Editing a minibinder against 3-oxoacyl-[acyl-carrier-protein] reductase

The target is 3-oxoacyl-[acyl-carrier-protein] reductase: MSAANRLPPSSGNNQQTGLHRPAQSFDYRKKGKNMSTQDLSGKIALVTGASRGIGAAIADTLAAAGAKVIGTATSESGAAAISERLAQWGGEGRVLNSAEPETVENLIADIEKTFGKLDILVNNAGITRDNLLMRMKEEEWDDIMQVNLKSVFRASKAVLRGMMKQRAGRIINITSVVGVMGNAGQTNYAAAKAGLIGFSKSMAREVGSRGITVNCVAPGFIDTDMTRALPEETRQAFTAQTALGRFGDAQDIADAVLFLASDQAKYITGQTLHVNGGMLMP

The starting minibinder is: SDADDALDDEENAAHDKKSEAYLAPLLKGVPEEIKKLLPEALREIRKVIYDYDREERRARRRR

Structure prediction before any mutation:
Amino acid sequence: MSAANRLPPSSGNNQQTGLHRPAQSFDYRKKGKNMSTQDLSGKIALVTGASRGIGAAIADTLAAAGAKVIGTATSESGAAAISERLAQWGGEGRVLNSAEPETVENLIADIEKTFGKLDILVNNAGITRDNLLMRMKEEEWDDIMQVNLKSVFRASKAVLRGMMKQRAGRIINITSVVGVMGNAGQTNYAAAKAGLIGFSKSMAREVGSRGITVNCVAPGFIDTDMTRALPEETRQAFTAQTALGRFGDAQDIADAVLFLASDQAKYITGQTLHVNGGMLMP
Amino acid sequence: SDADDALDDEENAAHDKKSEAYLAPLLKGVPEEIKKLLPEALREIRKVIYDYDREERRARRRR
Repeated sequence: MSAANRLPPSSGNNQQTGLHRPAQSFDYRKKGKNMSTQDLSGKIALVTGASRGIGAAIADTLAAAGAKVIGTATSESGAAAISERLAQWGGEGRVLNSAEPETVENLIADIEKTFGKLDILVNNAGITRDNLLMRMKEEEWDDIMQVNLKSVFRASKAVLRGMMKQRAGRIINITSVVGVMGNAGQTNYAAAKAGLIGFSKSMAREVGSRGITVNCVAPGFIDTDMTRALPEETRQAFTAQTALGRFGDAQDIADAVLFLASDQAKYITGQTLHVNGGMLMP
Repeated sequence: SDADDALDDEENAAHDKKSEAYLAPLLKGVPEEIKKLLPEALREIRKVIYDYDREERRARRRR
């Protein structure tokens, strides 16, 4: 029996009917093309801060969905590791020091020269480096947040002409991970989040008529090497704040980013997707 | 170019006021240095849009 619809249509989902599909999400249906709206084939994506944690999960998830992904690290060894990891999808690593003037603008110009366009910008660097945020004093936090916000502004500006020419684009801003520095950390988290969300809303209004969407993803407590190293009592205090009773995974953030990067999100702009296990319900 | 700058300044003032209205409720408690960044960043975004549109209009008129 070879009826055409015995196998449910695949949308890149390995969970249909519990039937296992190989990781090579193949095009069995050469005669009936798979029209998944989360298929990023032909898209060029830049993910800043892609060495590990949330950024690595984002880069890998977009690449597995068909995008050519450029992921950044602050070191040559980090960039090389990203290149090795993304090679299976045709992606690559690049060095980016977001604290240096013009470095992000130069990188974006080079991507556009080399690959012809840039469709998806994920701003993740600096704000989501878990070990840096978890260990900071309050004053250092403010300085880092200011630098990271400026980097997001510069990158968003730098992609704009190309996206306007294409009349298409996705800018996705990852807000800072929830701080662990008590009340002061929560205040700084709210301030950084508000700044980035305010920028994203305002830019969305400016560029929406050009087919460009600008959205945020706001993570809650995410299970990373840094949070795994915390005392068990501290970990339990964090999970008690969530309705789901657990830390999220980096993949939970990556899945939200994939959705916002896809055609399914073409009517979503100026919004913030809160992926936090019910820790915060704005 | 100075005339273009003058028009940009008036337009920027309008965008600053519009941006302030959207941001004010969200920015309570935010350090002033962060608050200052947003109008400046949005002004730069608007200039890219303005320059692009002007170049497109000029290209069309030459046809």

Every structure and outcome here comes from a computer prediction, and none has been measured in a laboratory.

What happens if we change the binder's tyrosine 52 to phenylalanine, removing a hydroxyl from a second-helix ring that rests on the target's Met164 and Lys165? Predicted binding stays about the same, and the starting sequence remains the working design. Phe52 keeps both contacts and also reaches the target's Arg161, while the binder's Ile34 slips off the target's Leu149. In this setting the hydroxyl appears dispensable.

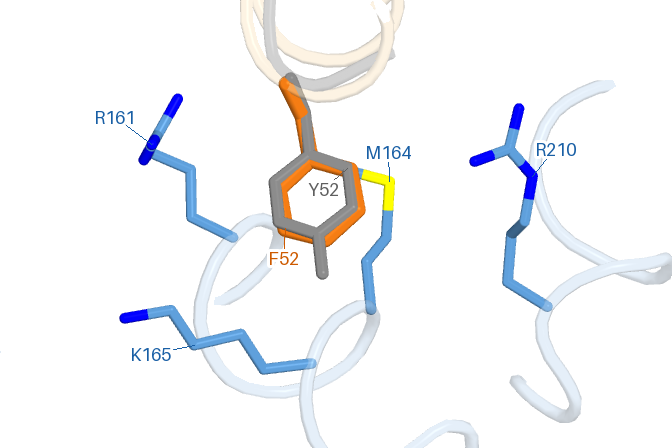
Tyrosine 52 to phenylalanine, with the old side chain in gray, the new one in orange, and the target's Arg161, Met164, Lys165 and Arg210 in blue. The close-ups each come from a single predicted structure, whose polar contacts are dashed; some don't hold up in repeat predictions, and the text doesn't count them.

In the binder's first helix, Leu26 lies against the target's Lys201, so what should we expect from leucine 26 to glutamate? This edit is predicted to improve binding, and the candidate becomes the working design. Glu26 forms a salt bridge with Lys201 and touches the target's Ile197, and the binder's Leu23 now meets Lys201 too. Leucine can only lean on a lysine's carbon chain, whereas glutamate can pair with its charged tip, which probably accounts for the gain.

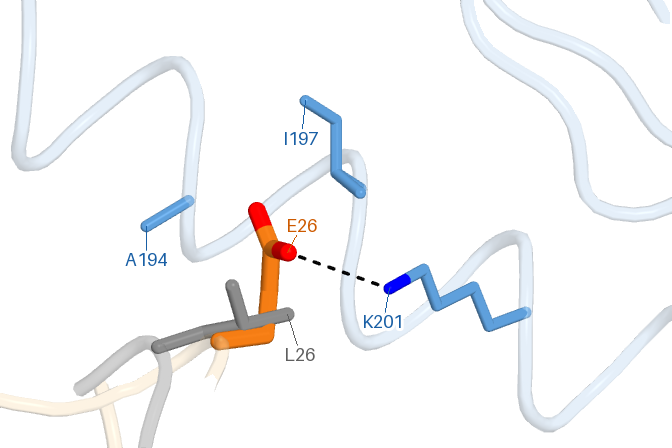
Leucine 26 to glutamate, beside the target's Ala194, Ile197 and Lys201.

The binder's Leu37, in the second helix, sits among the target's Gln146, Lys150 and Phe153. How does leucine 37 to tyrosine fare? It is predicted to impair binding severely, so leucine stays. The candidate cannot be placed reliably on the target, leaving no new contacts to inspect. Perhaps a long, rigid ring ending in a polar hydroxyl is hard to accommodate here.

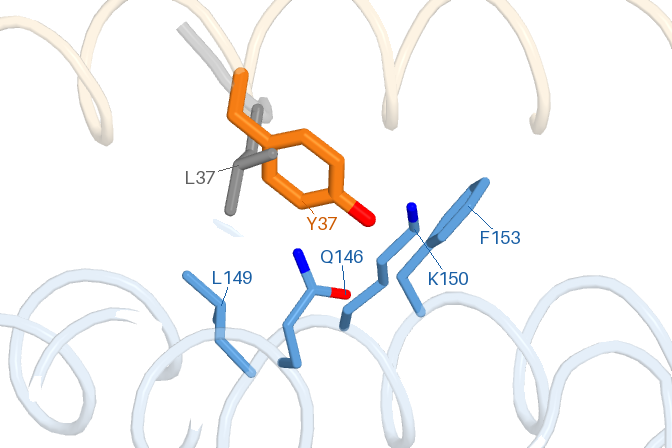
Leucine 37 to tyrosine, among the target's Gln146, Leu149, Lys150 and Phe153.

What if we change that same leucine 37 to methionine, along with glutamate 44 to valine, at a second-helix position that touches the target's Lys157 and pairs with its charge? Together these edits greatly impair predicted binding, and neither is kept. Again no trustworthy arrangement emerges. Valine cannot make the salt bridge and is a poor helix former, while methionine is more flexible than leucine, but we cannot say which edit is responsible.

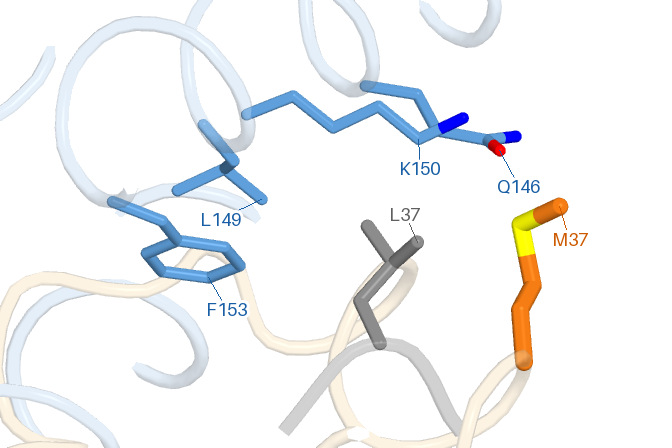
Leucine 37 to methionine, overlaid on the earlier design's pose, with the target's Gln146, Leu149, Lys150 and Phe153.

Near the start of the binder's second helix, Glu33 only grazes the target's Gln146. What does reversing its charge, glutamate 33 to lysine, do? The edit is predicted to leave binding essentially unchanged and is not carried forward. Lys33 lies against Gln146 and forms a salt bridge with the target's Asp143, while the binder's Pro31 loses touch with the target's Ala191. The gain and loss may cancel, or an ion pair at the rim may be worth little.

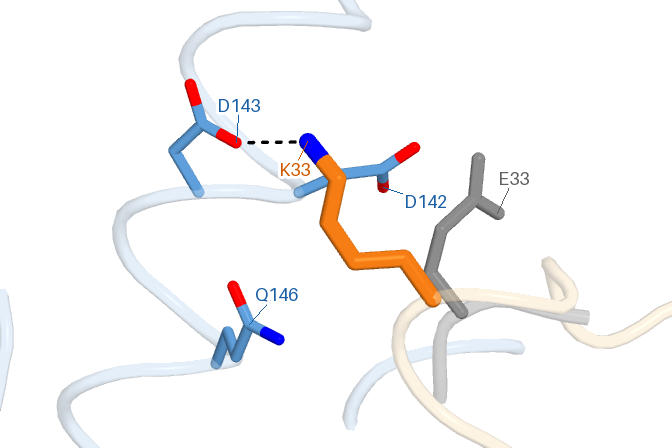
Glutamate 33 to lysine, near the target's Asp142, Asp143 and Gln146.

The binder's Tyr22, in the first helix, rests on two positive target residues, Lys201 and Arg205. What would tyrosine 22 to glutamate bring? The prediction is sharply impaired binding, with no dependable placement of the binder, and the working design keeps its tyrosine. A likely reading is that this position needs a broad surface to cover the long lysine and arginine side chains, and opposite charge is no substitute.

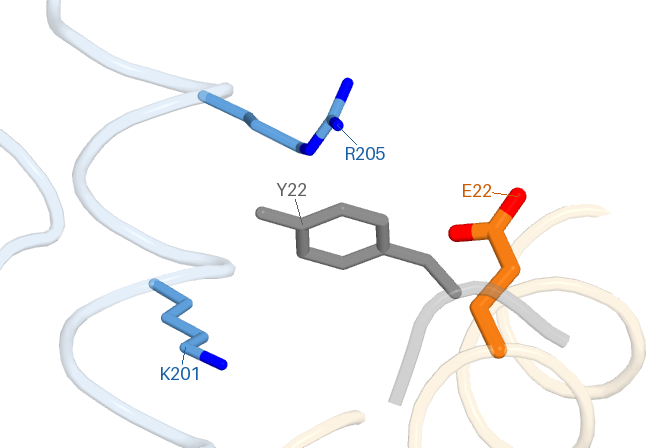
Tyrosine 22 to glutamate, overlaid on the earlier design's pose, with the target's Lys201 and Arg205.

Late in the second helix, the binder's Tyr52 covers the target's Met164 and Lys165, and its Glu55 pairs with the target's Arg161. What follows from shortening both, tyrosine 52 to serine and glutamate 55 to aspartate? This candidate is predicted to impair binding heavily and is set aside. Its complex is too uncertain to read. Serine gives up the ring's surface and aspartate may fall short of Arg161, so either edit, or both, could be the cause.

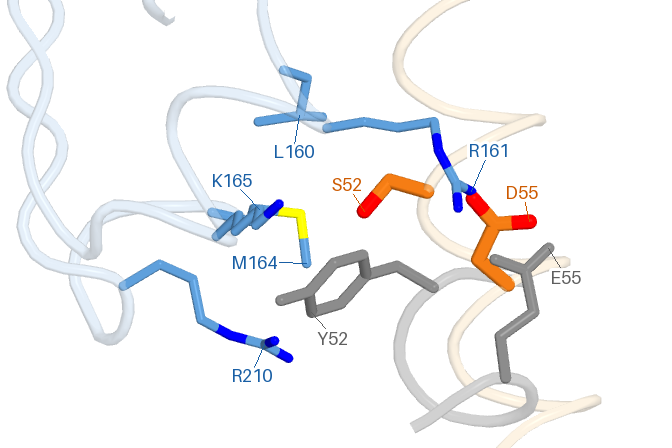
Tyrosine 52 to serine and glutamate 55 to aspartate, overlaid on the earlier design's pose, with the target's Leu160, Arg161, Met164, Lys165 and Arg210.

And what of leucine 38 to valine, where the binder's second helix meets the target's Gly198 and Phe199? Predicted binding improves greatly, making this the working design. Val38 nestles against the target's Phe153, Gly195 and Phe199. The first helix adjusts as well: the binder's His15 and Ser19 gain hydrogen bonds to the target's Glu206, and its Glu26 leaves the target's Ile197 to lie along Lys201, which the binder's Tyr22 and Leu23 release. Glycines leave the target's backbone exposed, and a shorter side chain facing them plausibly lets both binder helices settle more snugly.

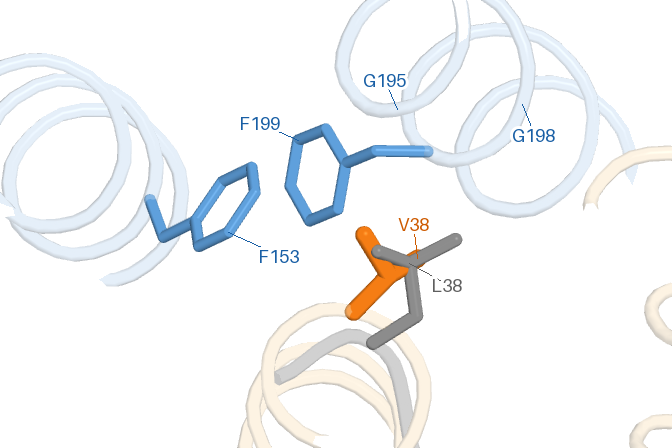
Leucine 38 to valine, facing the target's Phe153, Gly195, Gly198 and Phe199.

The binder's Glu26 now touches the target's Gly198 and pairs with Lys201, while its Asp53, in the second helix, pairs with Arg210 in a target loop. How do glutamate 26 to aspartate and aspartate 53 to alanine play out together? They are predicted to impair binding drastically, and both are dropped. No reliable complex is available to show why. One edit shortens a salt bridge partner and the other removes one, so both ion pairs may be lost, though their shares cannot be separated.

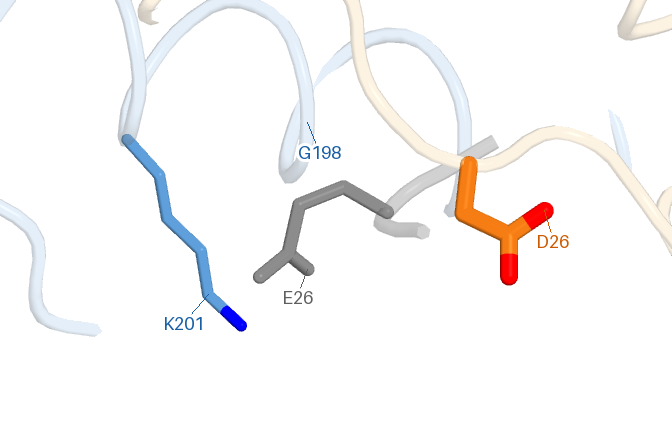
Glutamate 26 to aspartate, overlaid on the earlier design's pose, with the target's Gly198 and Lys201.

Midway along the binder's second helix, Ala41 sits against the target's Phe153 and Phe199. What comes of trimming alanine 41 to glycine? The edit impairs predicted binding, so alanine remains. Gly41 hardly reaches either ring, although the binder's Ile45 picks up the target's Ser156. The missing methyl probably leaves a gap in the hydrophobic packing, and glycine may also loosen the helix.

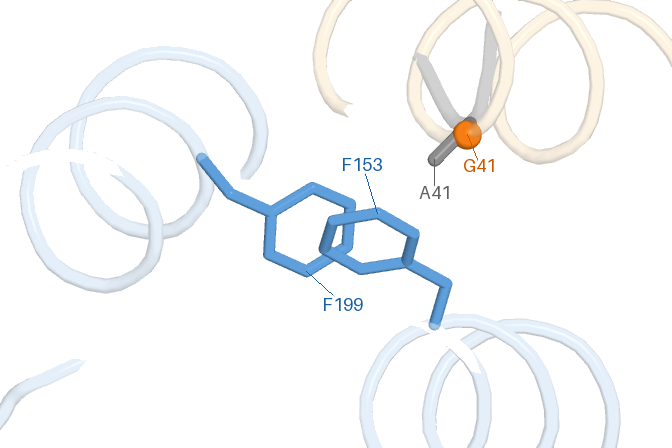
Alanine 41 to glycine, next to the target's Phe153 and Phe199.

In the present working design, the binder's Tyr52 touches only the target's Met164. What does tyrosine 52 to phenylalanine do against this background? Here it is predicted to impair binding, and the candidate is not adopted. Phe52 holds Met164 and adds the target's Lys165, so the contacts do not explain the decline. An edit that was neutral in one design need not be neutral in another.

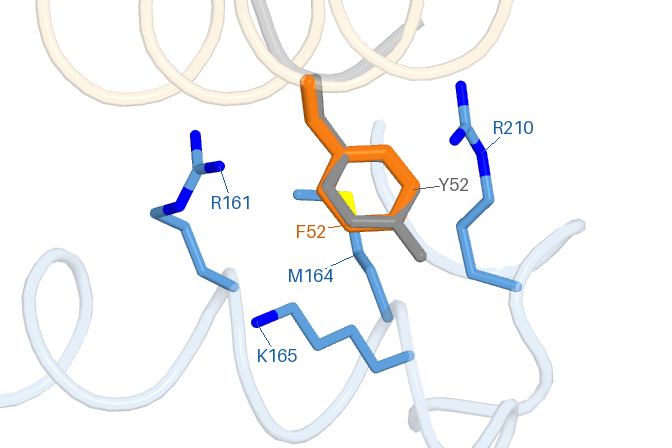
Tyrosine 52 to phenylalanine, with the target's Arg161, Met164, Lys165 and Arg210.

The binder's Tyr22 now leans on the target's Arg205, and its second-helix Leu42 on the target's Phe199, Ser202 and Met203. What if we combine tyrosine 22 to leucine with leucine 42 to phenylalanine? Predicted binding is impaired, and the working design stands. Leu22 still meets Arg205, and Phe42 adds the target's Glu206 to its neighbors. Other contacts appear, including a salt bridge from the binder's Glu26 to Arg205, but the binder's Val38 loses the target's Phe153 and Gly195, and its Ala41 loses Phe199. Disturbed central packing may outweigh the additions, though neither edit can be blamed alone.

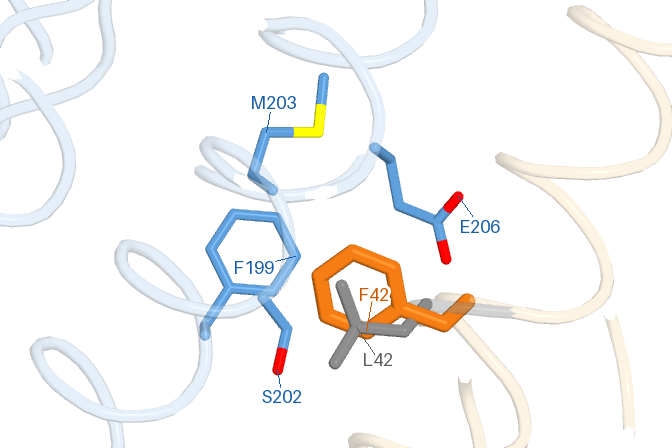
Leucine 42 to phenylalanine, beside the target's Phe199, Ser202, Met203 and Glu206.

Suppose we change tyrosine 22 to tryptophan and tyrosine 52 to phenylalanine, replacing the binder rings that rest on the target's Arg205 and Met164, respectively. Which way does that go? The pair is predicted to improve binding, and both edits enter the working design. Trp22 spreads across the target's Lys201, Ser202 and Arg205, while Phe52 touches Met164 and Lys165. Since Phe52 alone did worse in this same background, the gain points to tryptophan, whose larger ring presumably covers more of the target helix.

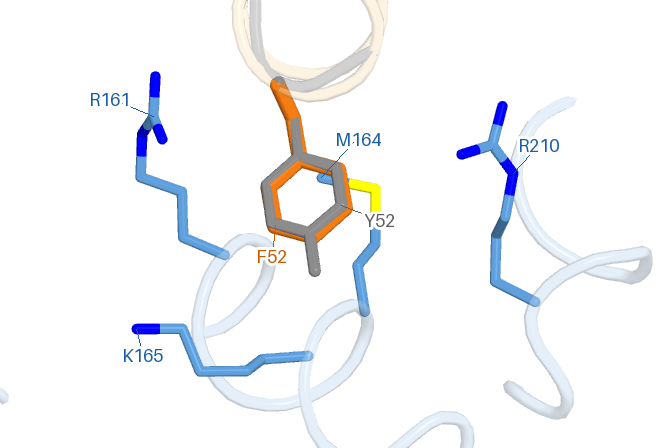
Tyrosine 52 to phenylalanine, near the target's Arg161, Met164, Lys165 and Arg210.

The binder's Glu44 both lies against the target's Lys157 and forms a salt bridge with it. What is the effect of glutamate 44 to aspartate, the same charge on a shorter arm? Little difference in binding is predicted, and glutamate is retained. Asp44 still touches Lys157 but loses the salt bridge, which suggests that this particular ion pair contributes little.

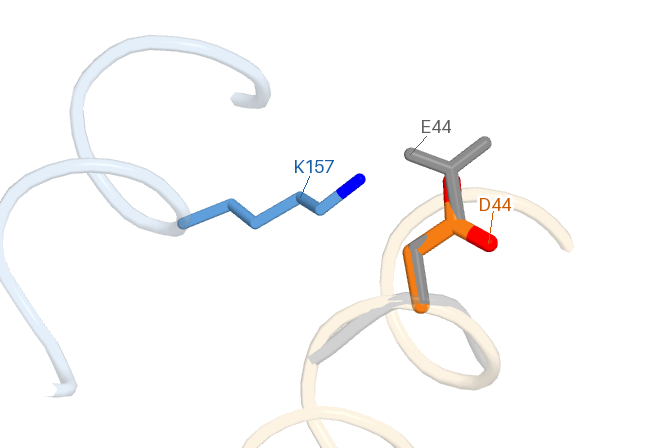
Glutamate 44 to aspartate, alongside the target's Lys157.

The binder's Leu37 now contacts the target's Gln146 and Lys150, and its Leu42 the target's Phe199, Ser202 and Met203. Where do leucine 37 to phenylalanine and leucine 42 to phenylalanine take us? Predicted binding holds about level, so both leucines stay. On the target, Phe37 meets Leu149, Lys150 and Phe153, and Phe42 adds Glu206. Among other shifts, the binder's Trp22 trades the target's Lys201 and Ser202 for Glu206. The rings seem to redistribute contacts without net benefit. A ring can evidently fit at position 37, so tyrosine's trouble may have been its hydroxyl, although the surrounding design was different.

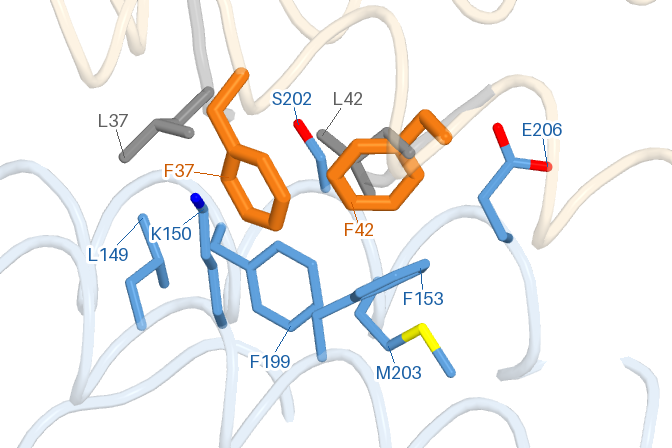
Leucine 37 to phenylalanine and leucine 42 to phenylalanine, with the target's Leu149, Lys150, Phe153, Phe199, Ser202, Met203 and Glu206.

The best design overall carries tyrosine 22 to tryptophan, leucine 26 to glutamate, leucine 38 to valine and tyrosine 52 to phenylalanine. Its interface is modelled with confidence, and it is predicted to bind far better than the starting design.

Its sequence is: SDADDALDDEENAAHDKKSEAWLAPELKGVPEEIKKLVPEALREIRKVIYDFDREERRARRRR

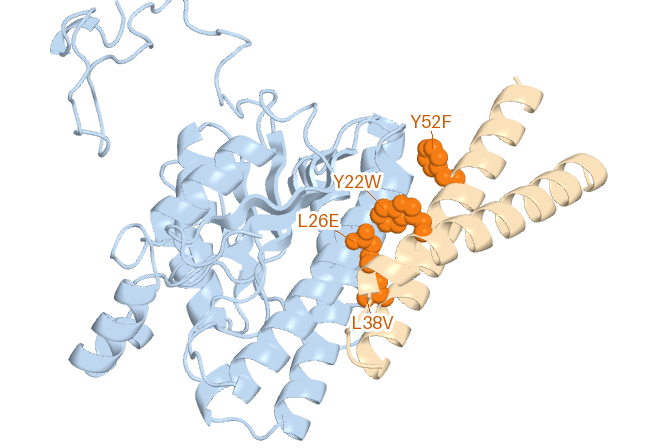
The whole final complex, with the target in pale blue, the binder in pale orange, and the side chains that differ from the start as orange spheres.

What, then, does this target want from a binder? The predictions favor a closely fitted hydrophobic helix face over the target's Phe153, Gly195 and Phe199, with a compact valine at binder position 38, alanine at 41, and leucines at 37 and 42, where paired phenylalanines bring no advantage. The binder's Ile45, Val48 and Ile49 extend that face across the target's Leu160, though they were never varied. Around this core, the predictions favor a large aromatic at binder position 22, a glutamate at 26 to meet the target's Lys201, and a ring at 52 against the target's Met164. The best design also has hydrogen bonds from its His15 and Ser19 to the target's Glu206, and salt bridges from its Asp53 and Glu55 to the target's Arg210 and Arg161.

On the binder, the predictions argue against glutamate at 22, tyrosine at 37 and glycine at 41. They also counsel caution about shortening the side chains at 26, 52, 53 and 55, or using leucine at 22, methionine at 37 or valine at 44, although those edits were seen only in pairs. Salt bridges are best judged one by one, since gaining one at position 33 or losing one at 44 leaves predicted binding much as it was.